The target is the UPF0102 protein BTE48_06155 from Oceanospirillum.

Target sequence: MDKVQSYQMGMEAENYALAYLEQQGLGFSARNVRFKGGELDLVMQHHDVRVFVEVRFRKSNRYGNAAESITSTKQQRLIRAALLYNQRFPTSQPWRIDVVTLTPTTKTGVLNVQWLESAITA

Starting antibody Fv, numbered sequentially along each chain: VH: QVQLQQSGPGLVKPSQTLSLTCTVAGGSISTRNLDWSWIRQPAGKGLEWIGRIDDSGSTYYNPSLKSRVTISVDTSKNQFSLRLSSVTAEDTAVYYCARDPNNGKKTIRRMDVWGKGTTVTVSS VL: AIRMTQSPSSLSASVGDRVTITCQASQDIFFYVNWYQQKPGKAPKLLIYVAPFLYTGVPSRFSGSGFGTDFTFTISSLQPEDIATYYCQQSYSDSDTFGQGTKLEIK

The predicted pose of the binder on its target:
Amino acid sequence: MDKVQSYQMGMEAENYALAYLEQQGLGFSARNVRFKGGELDLVMQHHDVRVFVEVRFRKSNRYGNAAESITSTKQQRLIRAALLYNQRFPTSQPWRIDVVTLTPTTKTGVLNVQWLESAITA
Amino acid sequence: QVQLQQSGPGLVKPSQTLSLTCTVAGGSISTRNLDWSWIRQPAGKGLEWIGRIDDSGSTYYNPSLKSRVTISVDTSKNQFSLRLSSVTAEDTAVYYCARDPNNGKKTIRRMDVWGKGTTVTVSS
Amino acid sequence: AIRMTQSPSSLSASVGDRVTITCQASQDIFFYVNWYQQKPGKAPKLLIYVAPFLYTGVPSRFSGSGFGTDFTFTISSLQPEDIATYYCQQSYSDSDTFGQGTKLEIK
């Protein structure tokens, strides 16, 4: 994938991740939900679990599937945003925070998907 | 599980208004993040998108048909409808309705459930 | 309106063959392409959405790829039940458009 296609794919990565997760059986609830100090990329439903998804696009996966660690500051912002969402939209169901990391492949328009369930714990 | 049940006349005279309805079975037309579409296909030809109505009631029409098309929803009957005015022989086709999920971004739509089609002939 | 041009308009292939159909958009539509199968006398069925994703229950011999303006639909090993007309469709703009279709025949 050339630099122009990689940049353009990065701009659409959230929609790619959403389509991927729907194919995996998750239901869409909300996206791009903003709070002071944090934002939720995707809110999904997987069976009886509310799932908050952080979507990341990386230009290269040359060193395999090791995703760069999300900083402790970013993790705290995600946890805070998830808790604020749960206050605004109360649920009795368990919830978790997943990370989806997308990287280019050699096949045009196809990304490698690394889906890490419960990647961030409160 | 969702099925779309089409109804409407199969024969329409030139200059009249074609009126078709599509009833949603096994689901609610009021479900969020679903658009509802109409598509047509003349015999032996390709598919032509007519238009859709989204879950907020906004409509989007094929520019070539826009002046003659109205799509509407009747939530009490769980139906959406197509009206195509001033028909000619060129409007003879099979007409399909379809469920067209969206996900807060209109670009990831796809028509995942289709009606069986209604053959409409425009003839005097 | 975004024009979608399919190639070829028809093709004939043997059971077990790899079949490739292409679709070209008149402008950049990123990966927002869907593929439909229509068997004679039937309504279309969704096979693939948002370029590479298989719709539920669709056999894995079907695949899609592409980004920008050039999109590819592939049947890895043609089966007798795959006789149909195939359509690409873009969902990028507010006004959807279909390709003109590709009629696939066996032998």

All structures and binding outcomes here come from prediction, and none has been measured.

In round 1, if we introduce VH K105S, VH I108L and VL Y55H into the starting design, we see tighter predicted binding. In CDR-H3, K105 lies against target R31, whereas S105 hydrogen-bonds to target N15. Removing a positive charge from beside an arginine may help, as may the new bond. VH L108 keeps the isoleucine's contacts with target N15 and L18, and VL position 55 makes no stable contact either way. All three edits are kept, and this design becomes the reference, the best so far.

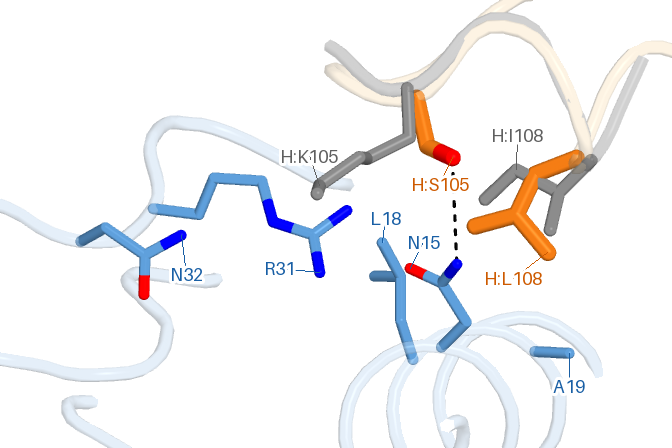
VH I108L and K105S near target N15, L18 and R31, with old side chains in gray, new ones in orange and target residues in blue. Dashes in these pictures mark polar contacts in a single prediction; the text follows the consensus of the predictions, so the two can differ.

With VL F31L, Y49F and F53E in round 2, the binder is predicted to hold the target far less firmly. No reliable pose emerges. In the reference, VL F31 covers target M9, E12 and Y16, VL Y49 hydrogen-bonds to the target backbone at A19 and Q23, and VL F53 rests on target Y16, A19, Y20 and Q23. A glutamate on that largely nonpolar helical surface is a plausible cause, but the edits cannot be separated. The reference stands.

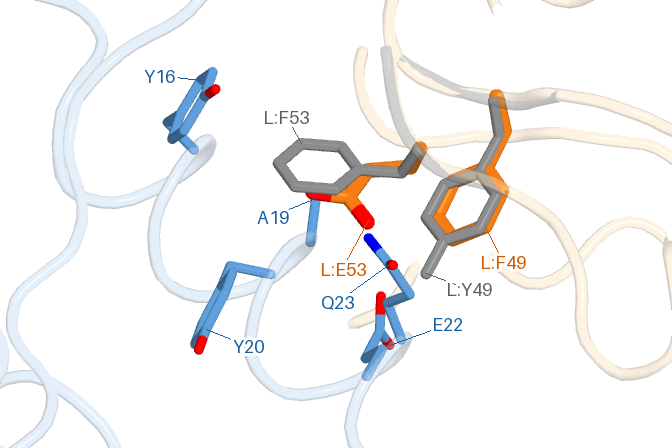
VL F53E and Y49F, laid onto the earlier design's pose, with target Y16, A19, Y20, E22 and Q23.

The round 3 variant, VH N103A with VL A51T, shows better predicted binding. VH A103 still touches target E22 but gives up the asparagine's hydrogen bond to it and its contact with target F28. In CDR-L2, T51 just reaches target G109, where alanine had no stable contact. These changes do not readily explain the gain, though they suggest that the hydrogen bond is dispensable. Both edits enter the reference.

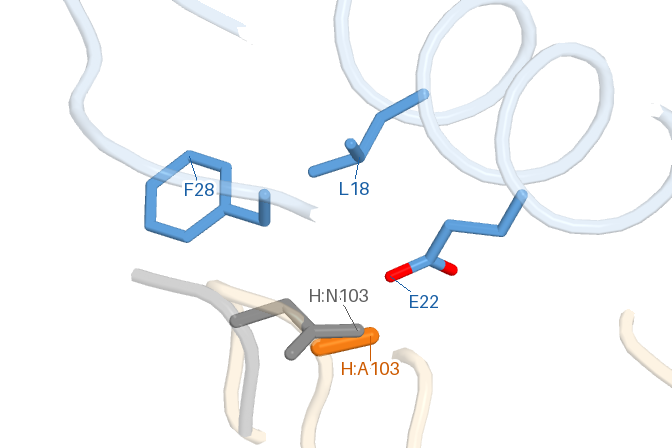
VH N103A beside target L18, E22 and F28.

According to the structural model, VH D100V and A103L in round 4 leave binding essentially unaffected. VH position 100 has no lasting contact with the target before or after, and L103 meets target E22 just as alanine does. The extra bulk finds no new partner, and neither edit is kept.

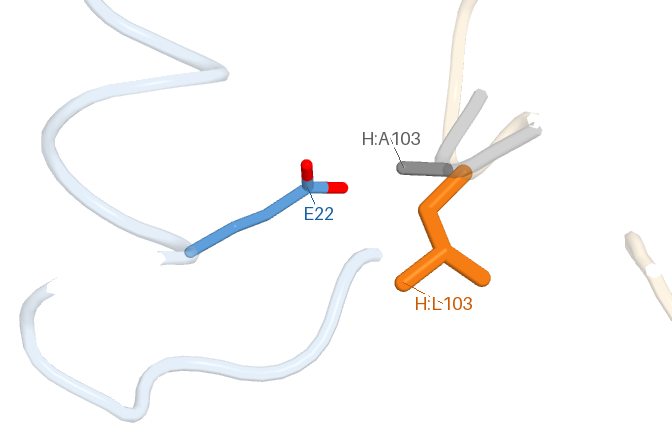
VH A103L beside target E22.

In round 5, the model says VL F31V, Y32H and T51S greatly weaken the interface. The variant has no dependable pose. In the reference, CDR-L1 residue Y32 both lies against and hydrogen-bonds to target E12 and N15. Histidine may be too short to do the same, while valine at VL 31 offers less surface to target M9, E12 and Y16. VL T51 had only a marginal contact to lose. The edits are discarded.

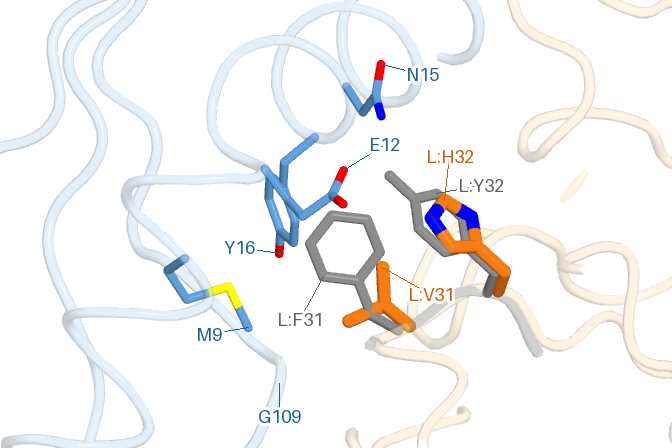
VL Y32H and F31V with target M9, E12, N15 and Y16.

If we introduce VH A103K, G104R and L108M in round 6, predicted binding is much looser. VH K103 gains a salt bridge to target E22 and a backbone hydrogen bond to target R31, and VH M108 adds target A19 to the leucine's contacts. However, VH R104 lies against target F28 and R31 without the glycine's backbone bond to R31, and VL L54 loses its backbone bond to target Q23. Crowding and like charges near R31 may outweigh the additions. The reference is unchanged.

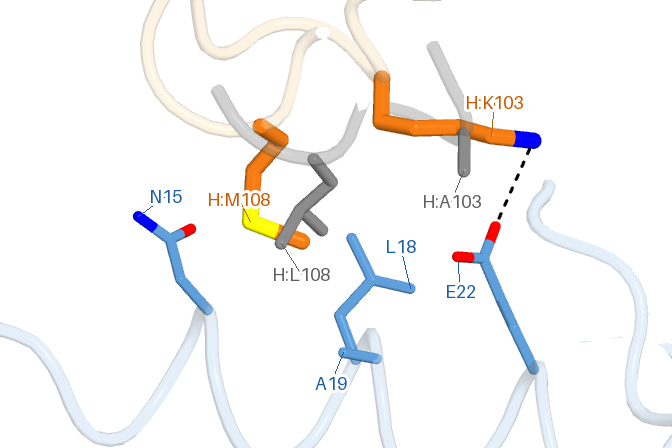
VH A103K and L108M with target N15, L18, A19 and E22.

With VL F30Y, P52R and F53I in round 7, the modelled hold on the target is far weaker. VL Y30 adds a hydrogen bond to target Q8. VL R52 meets target V110 instead of the proline's partner Y16, and VL I53 keeps target A19 and Q23 but loses Y16 and Y20. The backbone hydrogen bond between VL G66 and target T108 also disappears. CDR-L2 thus lets go of target Y16 at both positions, which may unsettle the neighboring framework. None of the edits is retained.

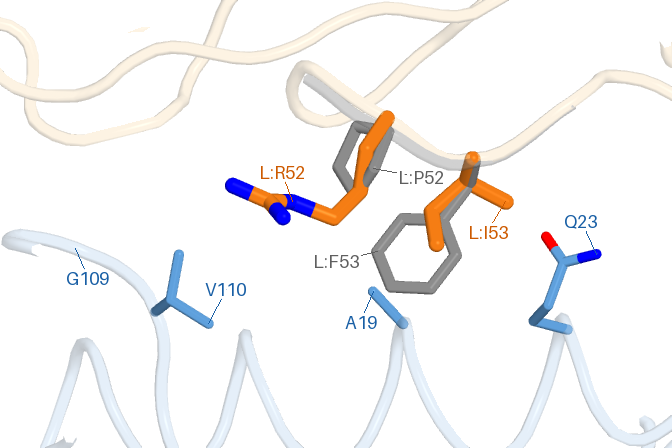
VL F53I and P52R with target A19, Q23, G109 and V110, the old binder laid onto the new pose.

The round 8 variant, carrying VH R32Y, VH N33S and VL F53L, shows roughly unchanged predicted binding. The CDR-H1 edits remove only glancing contacts with target S29 and F28. VL L53 keeps target A19 and Q23 but loses Y16 and Y20. Small gains elsewhere may compensate, including VH L108 against target A19 and a backbone hydrogen bond from VL F67 to target Q5. An aromatic ring at VL 53 therefore seems not to be essential, but the reference stays.

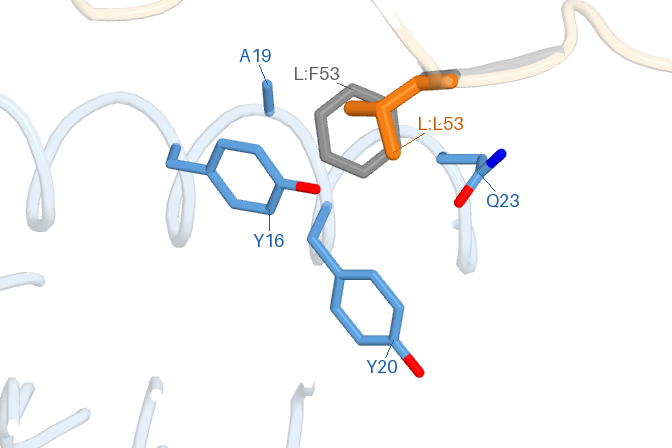
VL F53L with target Y16, A19, Y20 and Q23.

According to the structural model, VH G104E, VL F53L and VL L54S in round 9 sharply decrease binding. VL L53 touches target A19, Y20 and Q23, and S54 preserves the backbone hydrogen bond to Q23. VH E104 touches target F28 but loses the backbone bond to target R31. Since F53L was tolerated in round 8, suspicion falls on the other edits. Both charges at VH 104 now accompany the same lost bond, suggesting a need for glycine's small size or flexibility. The variant is dropped.

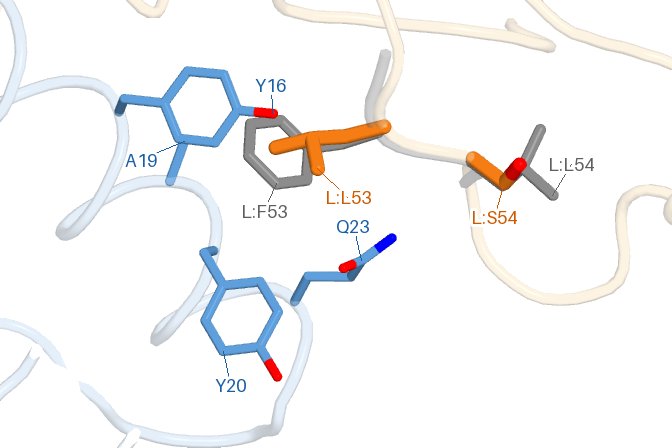
VL F53L and L54S with target Y16, A19, Y20 and Q23.

In round 10, the model says VH T107R, VL F31I and VL Y49F strengthen the interface. VL I31 preserves the phenylalanine's contacts with target M9, E12 and Y16. At framework position VL 49, the tyrosine by now only grazes target A19, E22 and Q23, whereas phenylalanine settles against A19 and Q23, perhaps more easily without the hydroxyl. VH R107 has no stable contact, where threonine brushed target N15. The gain also shows that Y49F need not have caused the round 2 result. All three edits join the reference.

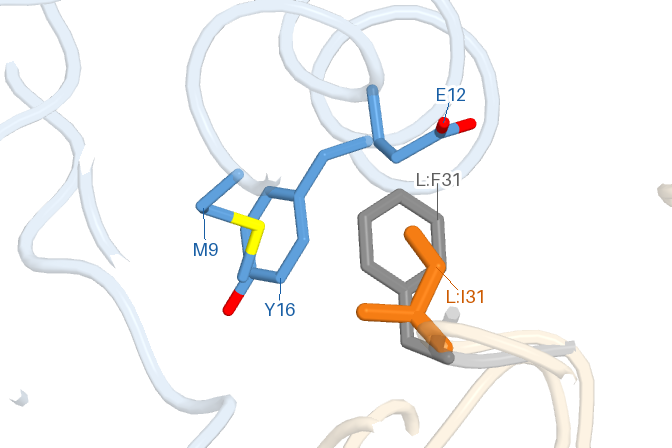
VL F31I with target M9, E12 and Y16.

If we introduce VH S105N and VL F53V in round 11, we see much looser predicted binding. VH N105 skims target N15 and R31, as serine does. VL V53 retains only target Q23, leaving Y16, A19 and Y20. The backbone hydrogen bonds from VH G104 to target R31 and from VL L54 to target Q23 are also lost. Valine is probably too short for this patch, and the reference is retained.

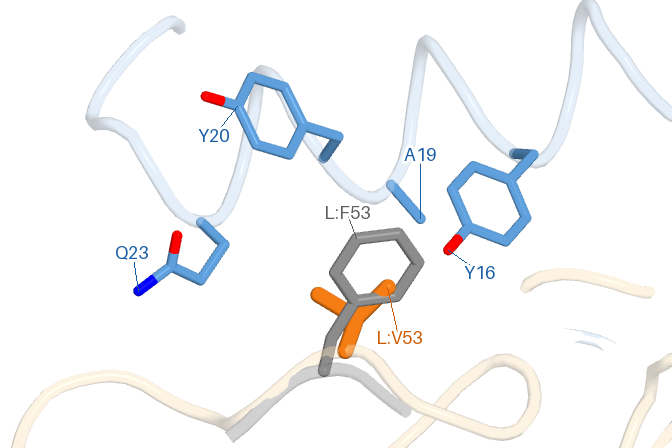
VL F53V with target Y16, A19, Y20 and Q23.

With VL Y32D, F49L and F53Y in round 12, the binder is expected to hold the target far less firmly. The model cannot place it with confidence. Aspartate removes the ring and hydroxyl that engage target E12 and N15, and may be repelled by E12. The other edits alter the cover over target A19 and Q23, and their share is unknown. None is carried forward.

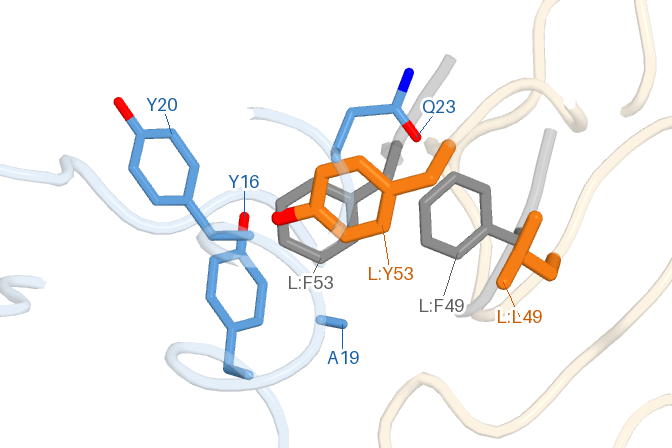
VL F53Y and F49L with target Y16, A19, Y20 and Q23.

The round 13 variant, VH G104A, VH L108N and VL L54N, shows poorer predicted binding. Even alanine at VH 104 trades the backbone hydrogen bond to target R31 for contact with F28. VH N108 hydrogen-bonds to the backbone of target N15 but leaves target L18, a hydrophobic partner better suited to leucine. VL N54 keeps its backbone bond to target Q23, so the VH edits are the likelier causes. The reference holds.

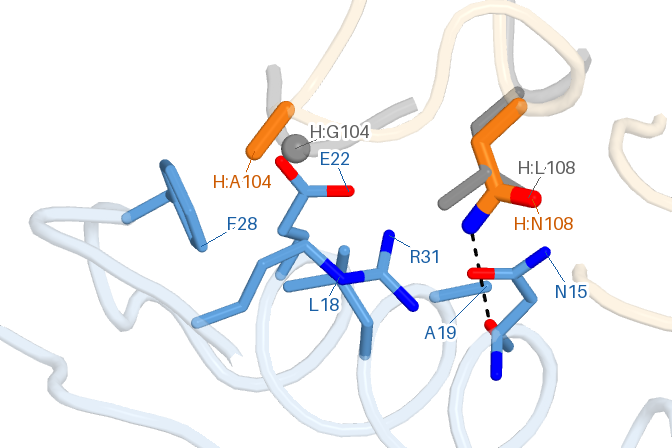
VH L108N and G104A with target N15, L18, F28 and R31.

According to the structural model, VH R110K, VL I31A and VL L54V in round 14 greatly decrease binding. VH K110 maintains the salt bridge with target E22, and VL V54 the backbone bond to target Q23. VL A31, however, no longer reaches target M9, E12 or Y16. Nearby, VL Y32 stops packing against target N15, and VL F67 leaves target Q5 and Q8. The gap at position 31 is the most likely explanation, and the edits are set aside.

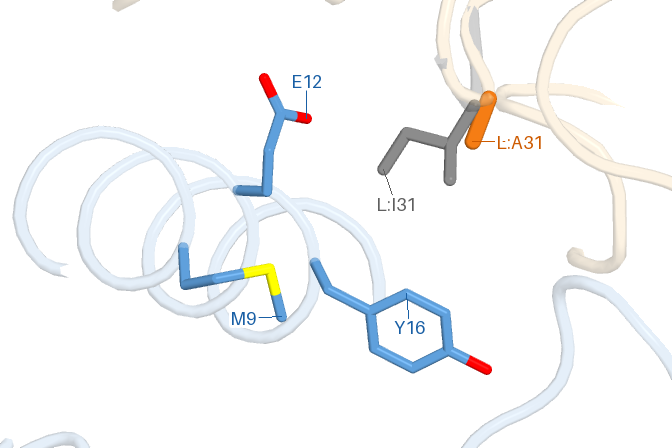
VL I31A with target M9, E12 and Y16.

In round 15, the model says VH A103L, VH R107S and VL F49Y weaken the interface. VH L103 touches target E22 instead of F28, the alanine's current partner, and VH 107 stays without a stable contact. Restoring tyrosine at VL 49 reduces the packing on target A19 and Q23 to a light touch. As A103L was tolerated in round 4, this points toward phenylalanine at VL 49, although an indirect role for VH R107 remains possible. The reference is kept.

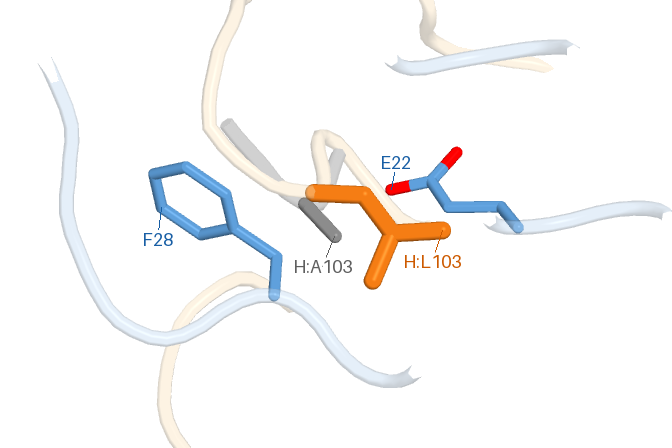
VH A103L with target E22 and F28.

If we introduce VH N33D, VL Y32K and VL F49V in round 16, predicted binding is far looser. Again no credible pose is found. Lysine could in principle pair with target E12, but it lacks the tyrosine's flat surface against E12 and N15. Valine at VL 49 offers target A19 and Q23 less cover, while VH N33 only skirted target F28. These edits are not adopted.

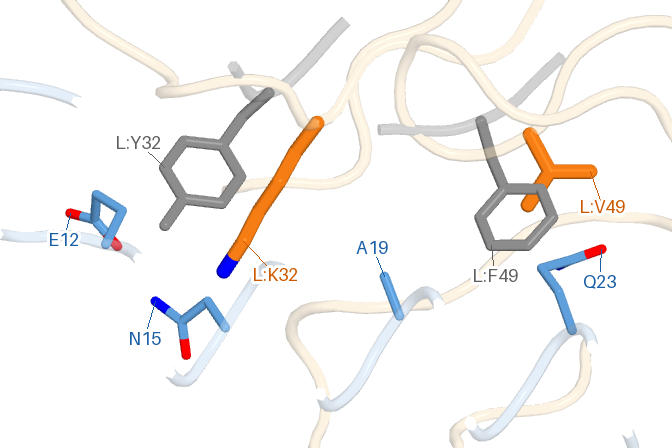
VL Y32K and F49V with target E12, N15, A19 and Q23.

The best design is the round 10 reference, which has a confidently modelled interface and far better predicted binding than the start. It carries VH N103A, K105S, T107R and I108L, with VL F31I, Y49F, A51T and Y55H.

Final design: VH: QVQLQQSGPGLVKPSQTLSLTCTVAGGSISTRNLDWSWIRQPAGKGLEWIGRIDDSGSTYYNPSLKSRVTISVDTSKNQFSLRLSSVTAEDTAVYYCARDPNAGSKRLRRMDVWGKGTTVTVSS VL: AIRMTQSPSSLSASVGDRVTITCQASQDIFIYVNWYQQKPGKAPKLLIFVTPFLHTGVPSRFSGSGFGTDFTFTISSLQPEDIATYYCQQSYSDSDTFGQGTKLEIK

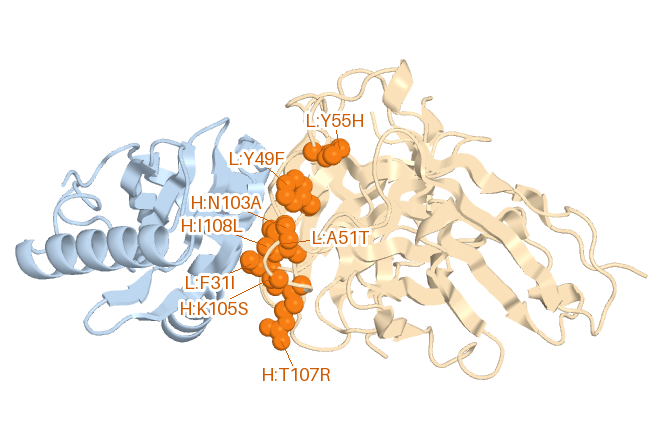
The whole final complex, with the target in pale blue, the binder in pale orange and side chains that differ from the start as orange spheres.

The predictions favor broad, mostly nonpolar VL cover of the target's helical face, although edits were always made in groups and individual preferences remain inferences. Target M9, E12 and Y16 suit a substantial hydrophobic residue at VL 31, with isoleucine in the best design. Target E12 and N15 favor tyrosine at VL 32, since every variant replacing it lacks a reliable pose. The patch from target Y16 to Q23 favors phenylalanine at VL 49 and 53, with leucine tolerated at 53 in one combination. VL P52 adds contact with target Y16, and framework residues VL G66 and F67 hold target T108 and the stretch from Q5 to M9.

In VH, the predictions favor a small residue at 103, glycine at 104 for the backbone bond to target R31, leucine at 108 against target L18, and a positive charge at 110 for target E22. They disfavor side chains at VH 104, alanine at VL 31, short or charged residues at VL 53, and extra polar bonds gained at the expense of existing packing or backbone contacts.